Fitting a minibinder to an aromatic patch edged with charge

A surface that mixes exposed aromatic rings with lysines and arginines sets a binder two tasks at once. It has to cover the rings closely while giving the nearby charges and backbone groups something to pair with. The site studied here, on a bacterial DUF6273 domain-containing protein, is such a surface, and much of it is made of loops.

The target sequence: MEEFNIGGVIPFSGYNWRILDIKNNAALIITEYIIEQRAYHDAYKDITWADCSLRKYLNGEFYDKFNATDKSRIIPVINKNFDNQWYGSKGGADTNDSIFLLSIEEVCKYFGDSSSKLQNRGKNQRYWFERKDENNSKRIARLQGKEWGWWWWLRSPGRVNVKAVYIFGTDGNIGIQGNNILKGNISDGKCTGGVRPALWLKLEL

The starting 70-residue binder: MKKSEIIFRMKSLESESGEDNKEHIVKLLKDLLKKASGNPKLKKLIKEFIKSVKKNDKDYYKLVDKLEKI

A model of the two together, with the target as the first chain:
């Protein structure tokens, strides 16, 4: 069932994807669920999206699981990787991505609402959901096979470049300070950040 | 709230917690505590975790082990 409406969910390559945007006969889509948990990077060192192992995985091993027909529908794009506007940490080089994570800017644009509140320095993000900001719930994503939300990575840098931004699993707030790229706060790797891939899909009339 | 959901939330909050977000994590844990009224053992663990987060205690990782015993 293909619905080409923003907010609609479509099947593609074995996953269900939510449509975020439609432009130039293409749709920006993101997995409806967190499809796996995976470290942002495989070593504890300063990195950006351009150099992290998660990007390499998504555009390598993960991408290679798509069959040839499905790959032909995935449109590579140049992604801008802005610095963290609150802490100044580096976003890094522009990237040519087939599959990517959303940035803070894209989450604010597509899941709505808190851009002006987040961009208004001095406001604490932990309080703005109490101002009848209903967009927090739109950012909550279930872990595949579970009933409840888990936290998930963005491609934006955290407070320092050993951290990456994420979405809180409980309330959908944007963790602009970031979490530890290697494994978050839990050592065993099974409870690290969720992966919610996004891509531009060529639409077929 | 179901026991399994409370445990899942605690694991997520432990994984997310750190020095940069402790006030927000404490707020979320206090909300969870209210919803755990039928689970005295879990309430005790939530209170202990709140205390650990407020101290910025490096023993956060031990919570997962305690949850596995419940």
């Amino acid at each position: 069932m293909e619905e080409f409406n923003i907010g609609g969910v479509i099947p593609f390559s074995g996953y269900n994807w939510r449509i975020l945007d439609i432009k130039n006969n293409a749709a920006l889509i993101i997995t409806e669920y967190i499809i796996e948990q995976r470290a942002y990077h495989d070593a504890y060192k300063d990195i950006t999206w351009a150099d992290c192992s998660l990007r390499k995985y998504l555009n390598g091993e993960f991408y290679d699981k798509f069959n040839a027909t499905d790959k032909s529908r995935i449109i590579p794009v140049i992604n801008k990787n802005f610095d963290n506007q609150w802490y100044g940490s580096k976003g890094g080089a522009d990237t040519n991505d087939s599959i990517f994570l959303l940035s803070i800017e894209e989450v604010c644009k597509y899941f709505g609402d808190s851009s002006s509140k987040l961009q208004n320095r001095g406001k604490n993000q932990r309080y703005w959901f109490e101002r009848k900001d209903e967009n927090n719930s739109k950012r909550i994503a279930r872990l595949q096979g579970k009933e409840w939300g888990w936290w998930w990575w963005l491609r934006s840098p955290g407070r320092v470049n050993v951290k990456a931004v994420y979405i809180f699993g409980t309330d959908g707030n944007i963790g602009i300070q970031g979490n530890n790229i290697l494994k978050g706060n839990i050592s065993d790797g099974k409870c690290t950040g969720g992966v919610r891939p996004a891509l531009w899909l060529k639409l077929e009339l | 709230m179901k026991k399994s959901e409370i445990i899942f939330r605690m694991k997520s909050l432990e994984s997310e917690s750190g020095e940069d977000n402790k006030e927000h994590i404490v707020k979320l844990l206090k909300d969870l505590l209210k919803k755990a009224s039928g689970n005295p053992k879990l309430k005790k663990l939530i209170k202990e975790f709140i205390k650990s987060v407020k101290k910025n205690d490096k023993d956060y990782y031990k919570l997962v082990d305690k949850l596995e015993k419940i």

Every structure and every effect on binding described here comes from computer prediction, not from measurement. Each variant is built from the best design so far, called the parent, and compared with it. Residues numbered up to 70 belong to the binder, and those above 100 belong to the target.

At the start, the binder's first helix lies along W148, W150 and W151. The loop after it faces R159 and K163, and the second helix covers F168.

1. What does F8V/S17Q/D20E/K27R do to the starting design? Predicted binding is much weaker. F8 spans K146, W148, G149 and W150, whereas the smaller valine reaches only the tryptophans. E20 keeps the salt bridge that D20 makes to R159 but loses the one to K163. K27 pairs with E130, while R27 sits near the like-charged R131, and Q17 only grazes K183. Any of these losses could contribute.

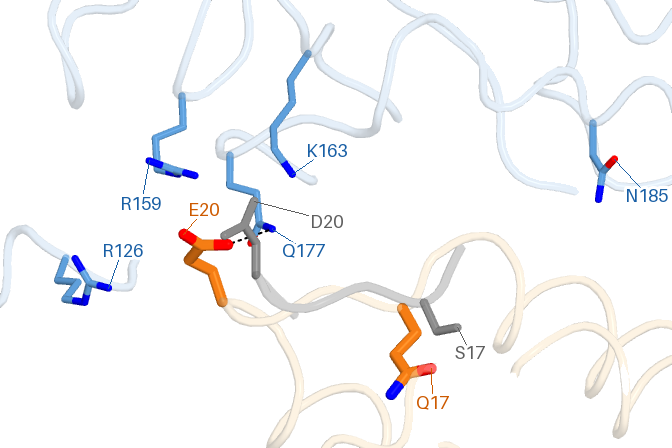
D20E and S17Q near target R159, K163 and N185, with old side chains in gray, new ones in orange and target residues in blue. Each close-up shows one of several predicted models, with close polar atoms joined by dashes; the text goes by what most predictions agree on, which may be fewer bonds.

2. How does the first helix take R9N/L13V/S15N/E16R? The set is expected to hurt badly, and the model can no longer place the binder reliably. In the parent, S15 hydrogen-bonds to W151 and the C191 backbone, while E16 lies against W151, Y166 and F168 and bonds to the G169 backbone. Reversing the charge in so enclosed a spot is a plausible cause, though R9 and L13, both beside T170, change too.

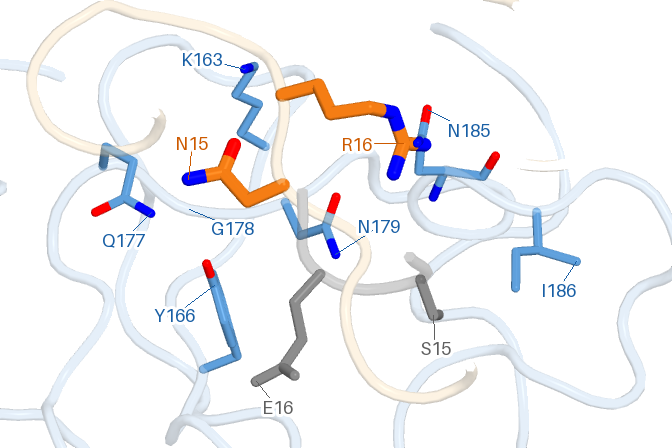
S15N and E16R, overlaid on the parent's pose, near target Y166, Q177 and N179.

3. What about E5I/F8V/E16F/L28Y, across the first two helices? Predicted binding drops sharply, with no dependable bound arrangement. Isoleucine cannot make the hydrogen bond of E5 to W148, nor phenylalanine that of E16 to G169. The ring at position 8 goes too, and tyrosine needs more room than L28 takes beside F168, T170 and D171. An aromatic site evidently need not favor greasier partners.

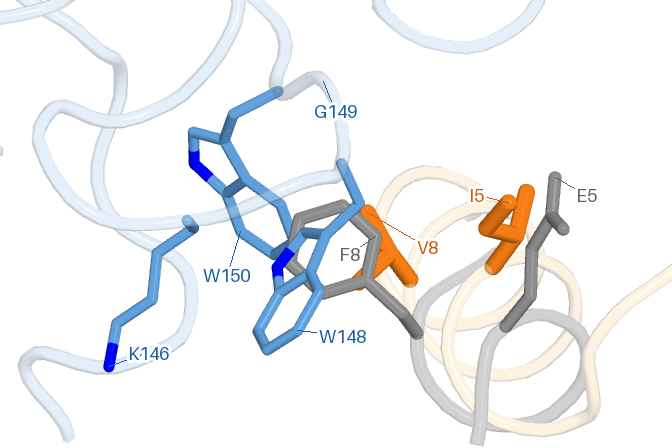
F8V and E5I beside target K146, W148, G149 and W150.

4. Does the pair of phenylalanines in D20F/L28F suit the site? Binding is predicted to be far weaker, and the binder's position becomes uncertain. F20 puts an uncharged ring where D20 pairs with R159 and K163, and F28 may crowd the space that leucine fills against F168. Either could be responsible.

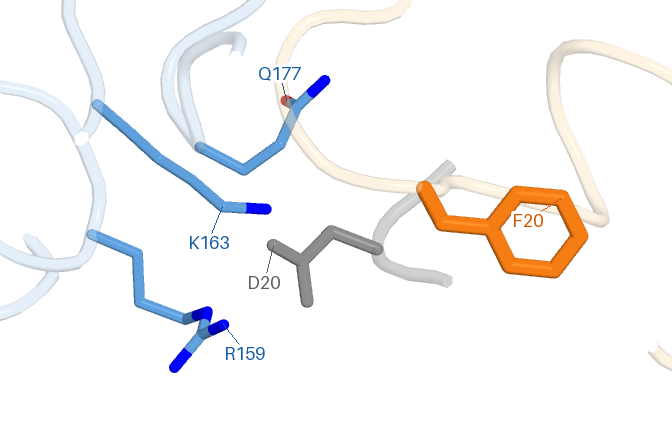
D20F, superimposed on the parent's pose, with target R159, K163 and Q177.

5. What follows from E5V/E14L/S15A/E16D, all in the first helix? These changes are expected to hurt a great deal, and no convincing complex emerges. Alanine lacks the hydroxyl that S15 uses for hydrogen bonding, and valine cannot bond to W148 as E5 does. D16 keeps the charge but is a carbon shorter, perhaps too short to reach the G169 backbone. E14 only brushes N185 in the parent.

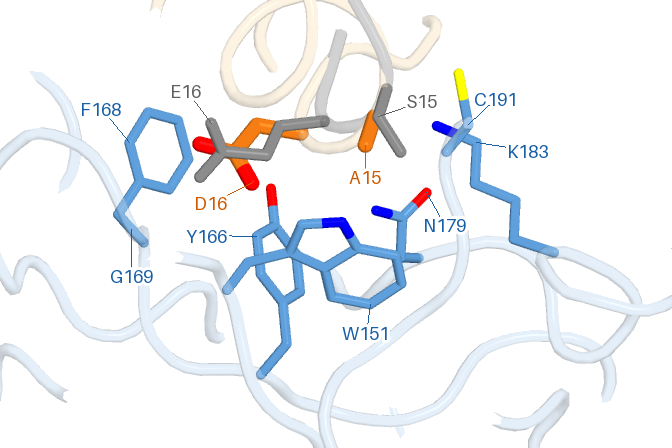
S15A and E16D among target W151, Y166, F168, G169 and C191.

6. Where does K11L/S12N/H24Y/K58T lead? Predicted binding is stronger, and this variant becomes the parent. N12 stays against W150, as serine does, and adds hydrogen bonds to T170 and the W151 backbone. Y24 preserves the histidine's bonds to D171 and N173 and its contact with F168, while also reaching F129. L11 takes over the lysine's place on W150, and position 58 makes no lasting contact either way. The gain probably comes from positions 12 and 24, but neither is tested alone.

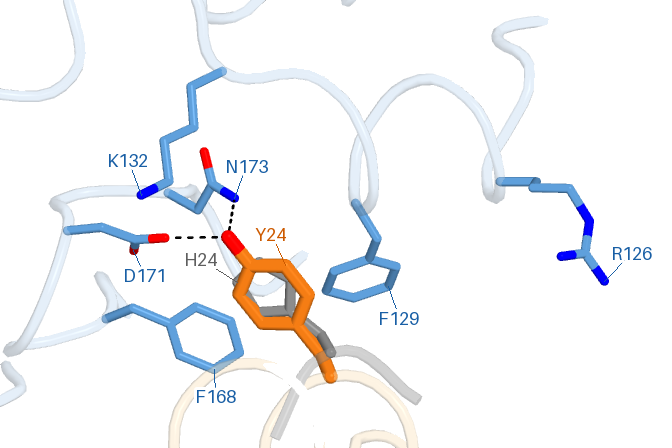
H24Y with target F129, F168, D171 and N173.

7. What happens with S4E/N12L? Predicted binding falls steeply, and the model cannot settle on a placement. S4 only skims W148, so position 12 is the likelier cause. Leucine is about the size of asparagine, but its side chain cannot hydrogen-bond to T170 or the W151 backbone, which may leave those groups covered and unpaired.

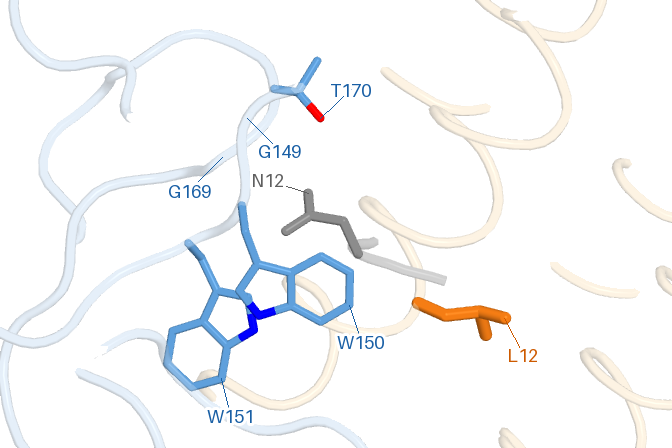
N12L, placed on the parent's pose, next to target W150, W151 and T170.

8. How does E5I/S15I/Y60Q/Y61N, in the first and fourth helices, compare? It is expected to bind much more weakly. I15 still touches W150, W151 and C191 but gives up the serine's hydrogen bonds to W151 and C191. I5 leaves W148, Q60 trades K190 for I186, and N61 loses the tyrosine's bond to D188. Elsewhere, F8 slips off L143 and K146 and N12 lets go of T170, suggesting that the first helix sits differently.

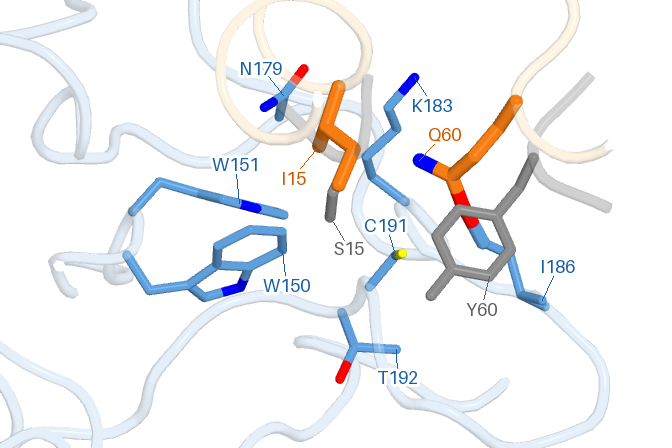
S15I and Y60Q near target W150, W151, K183, I186 and C191.

9. And E5Q/R9Q/E14R/Y60F? Predicted binding is weaker. Q5 stays on W148, and positions 9 and 14 remain at the fringe. F60 keeps the tyrosine's contact with C191 but not with K190, and L28 loses touch with T170. These modest shifts do not clearly explain the result, though an arginine near K183 may be unwelcome.

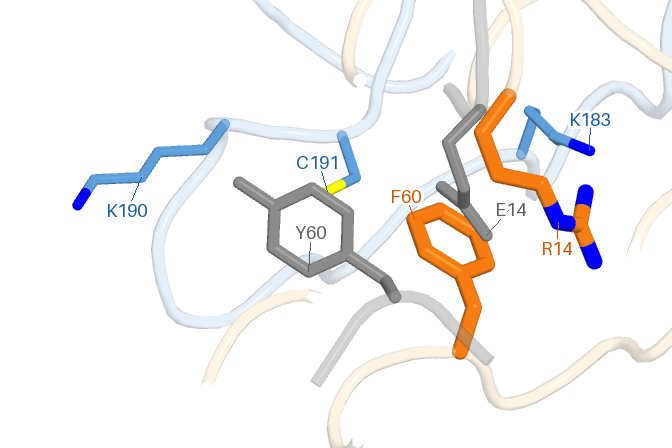
Y60F and E14R with target K183, K190 and C191.

10. What comes of changing two neighbors, E14I/S15G? The pair is expected to help, and it is carried forward into the new parent. E14 only grazes K183, whereas I14 rests on C191 and bonds to K183 through its backbone. G15 sheds the serine's side-chain contacts and makes a backbone hydrogen bond to N179. L11 now reaches C191 and E16 engages Y166, while Y60 leaves K190 and C191. Glycine may let the helix settle closer, but its effect cannot be separated from the isoleucine's.

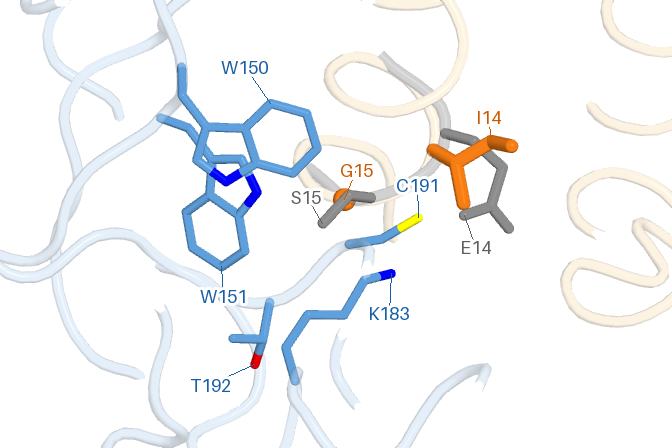
S15G and E14I beside target W150, W151, K183 and C191.

11. How do the larger side chains of S4M/E5Y/Y24W/Y60W fare? They are predicted to weaken binding. W24 still covers F168 and meets R131 and T170, but it loses W128 and the tyrosine's hydrogen bonds to D171 and N173. D20 also loses its salt bridges. M4 and Y5 add no new partners, and W60 finds no steady one. The missing polar contacts are the likeliest explanation.

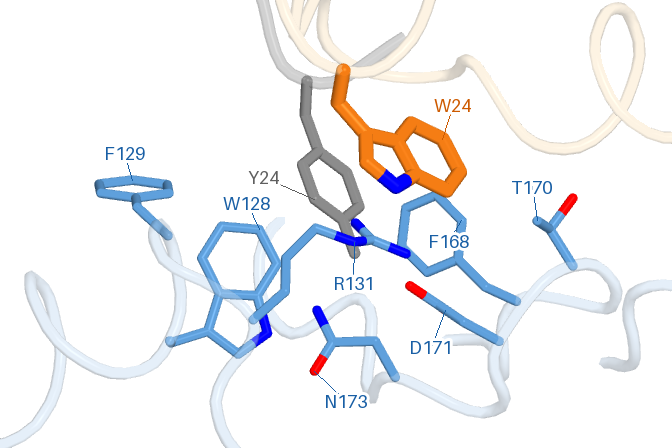
Y24W among target W128, R131, F168, D171 and N173.

12. What is the effect of E5G/N12V/D20F/Y24W? Predicted binding is far weaker, and the binding mode is left undefined. Glycine removes the side chain lying on W148. The other changes take away the N12 amide, the D20 carboxylate and the Y24 hydroxyl, each of which has polar partners in the parent. With so much altered, no single change can be blamed.

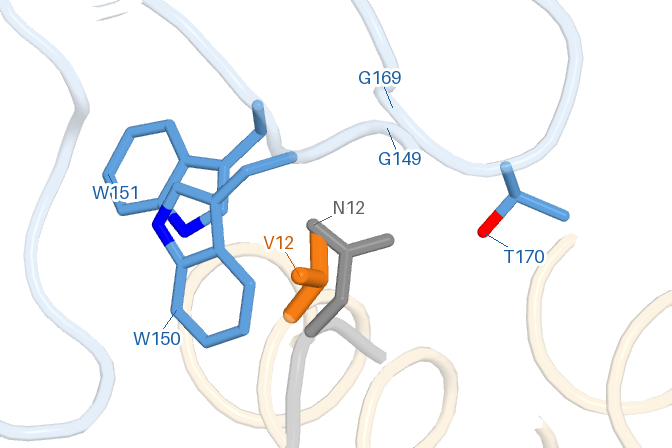
N12V, mapped onto the parent's pose, near target W150, W151 and T170.

13. Does L11W/I14Q shift the balance? It is expected to hurt. W11 keeps the leucine's contacts with W150 and C191 and extends to K190. Q14, like isoleucine, touches C191 and bonds to K183 through its backbone. Y60 regains C191 while Y61 loses S187. The contacts offer no clear reason for the decline.

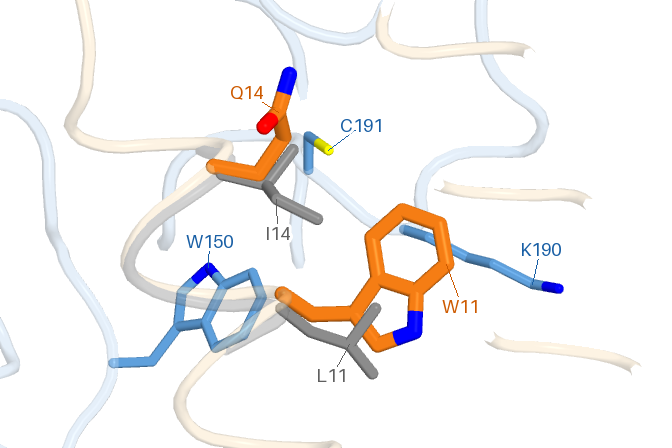
L11W and I14Q with target W150, K190 and C191.

14. How does the fourth helix respond to Y61V/E68D? Predicted binding is essentially unchanged, so the parent stays. Y61 lies on I186 and S187 and hydrogen-bonds to the N185 backbone, whereas valine makes only glancing contact. D68 retains the glutamate's salt bridge to K190. This edge of the interface appears forgiving.

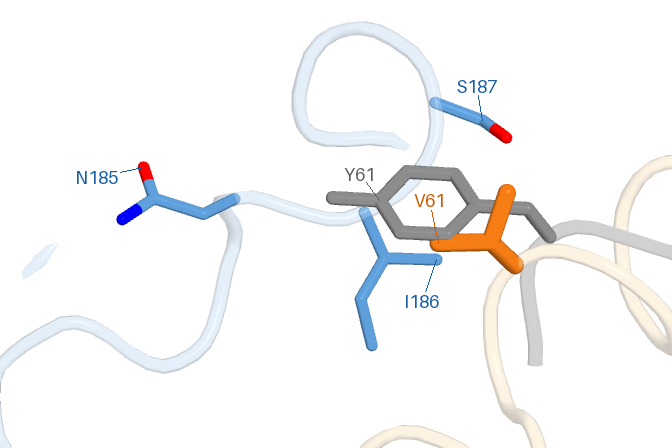
Y61V next to target N185, I186 and S187.

15. What does S4T/F8Y/G15L/Y60F bring? A large loss in predicted binding. Y8 gains a hydrogen bond to the W148 backbone but gives up L143 and G149. L15 adds contact with W150, W151 and C191, yet I14 loses its hold on K183 and C191, and E16 its bond to the T170 backbone. Positions 4 and 60 stay marginal. The leucine may act as a wedge that displaces its neighbors.

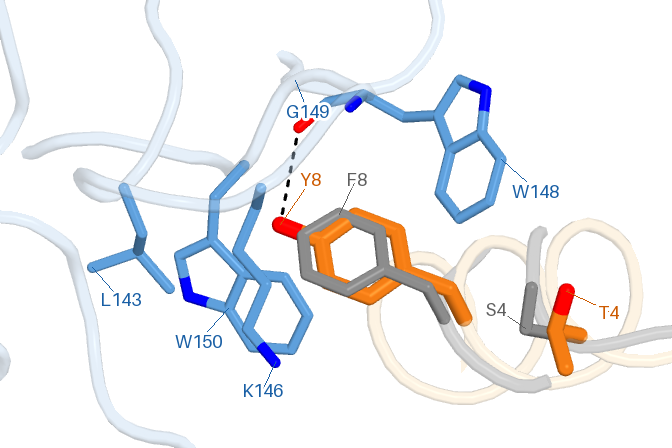
F8Y and S4T near target L143, K146, W148, G149 and W150.

16. What do L11Q/S17T change? Expected binding stays about level, and the parent is retained. Q11 touches W150 and C191 just as leucine does, so this position does not seem to need a purely hydrophobic residue. T17 keeps the serine's hydrogen bond to K183, which uses the binder's backbone and so depends little on the side chain.

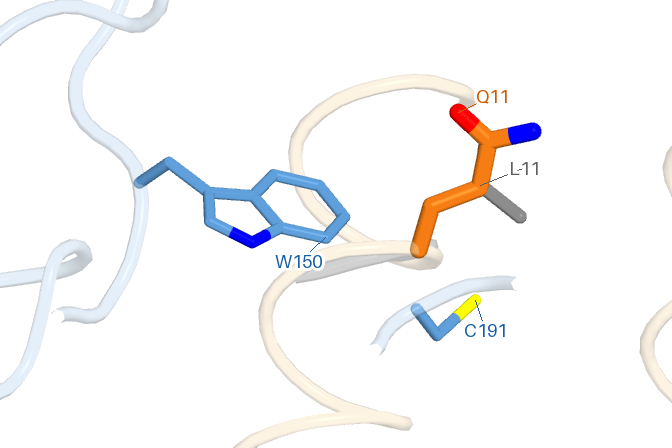
L11Q against target W150 and C191.

The best design overall is variant 10, which carries K11L/S12N/E14I/S15G/H24Y/K58T. Its interface is modelled with confidence, and its predicted binding is much stronger than that of the starting design.

Its sequence: MKKSEIIFRMLNLIGESGEDNKEYIVKLLKDLLKKASGNPKLKKLIKEFIKSVKKNDTDYYKLVDKLEKI

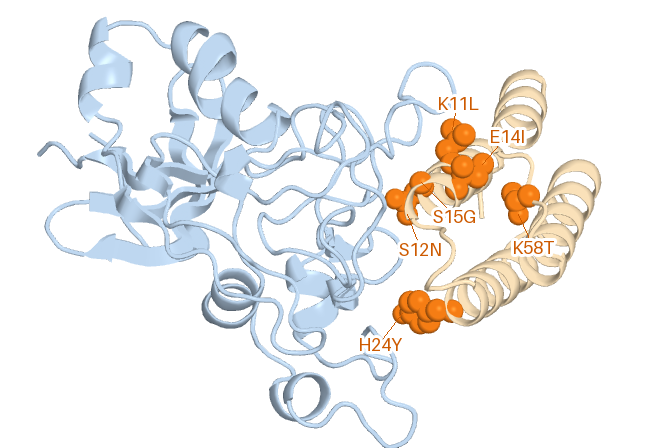
The final complex, with the target in pale blue, the binder in pale orange and the side chains that differ from the start as orange spheres.

What does this target want from a binder? Since every variant combines changes, the lessons for single positions are inferences. Along the first helix, the predictions favor phenylalanine at 8 to cover the W148 to W150 stretch, and asparagine at 12 to pair with T170 and the W151 backbone. They favor isoleucine at 14 together with glycine at 15, allowing backbone bonds to K183 and N179. Glutamate at 16 lies among W151, Y166 and F168 while bonding to G169 and T170, and every variant that replaces it loses a reliable pose.

Beyond that helix, the predictions favor acidic residues at 19 and 20 facing R159 and K163, tyrosine at 24 for both its ring and its hydrogen bonds, and leucine at 28 against F168. There is some freedom at 11, 17, 61 and 68.

The changes to avoid are those that recur in variants with weaker predicted binding: hydrophobic side chains at 12 or 20, bulk at 15, valine at 8, tryptophan at 24 and aromatic rings at 28. For all its exposed rings, this site is predicted to prefer a close fit with its polar groups paired over extra hydrophobic bulk.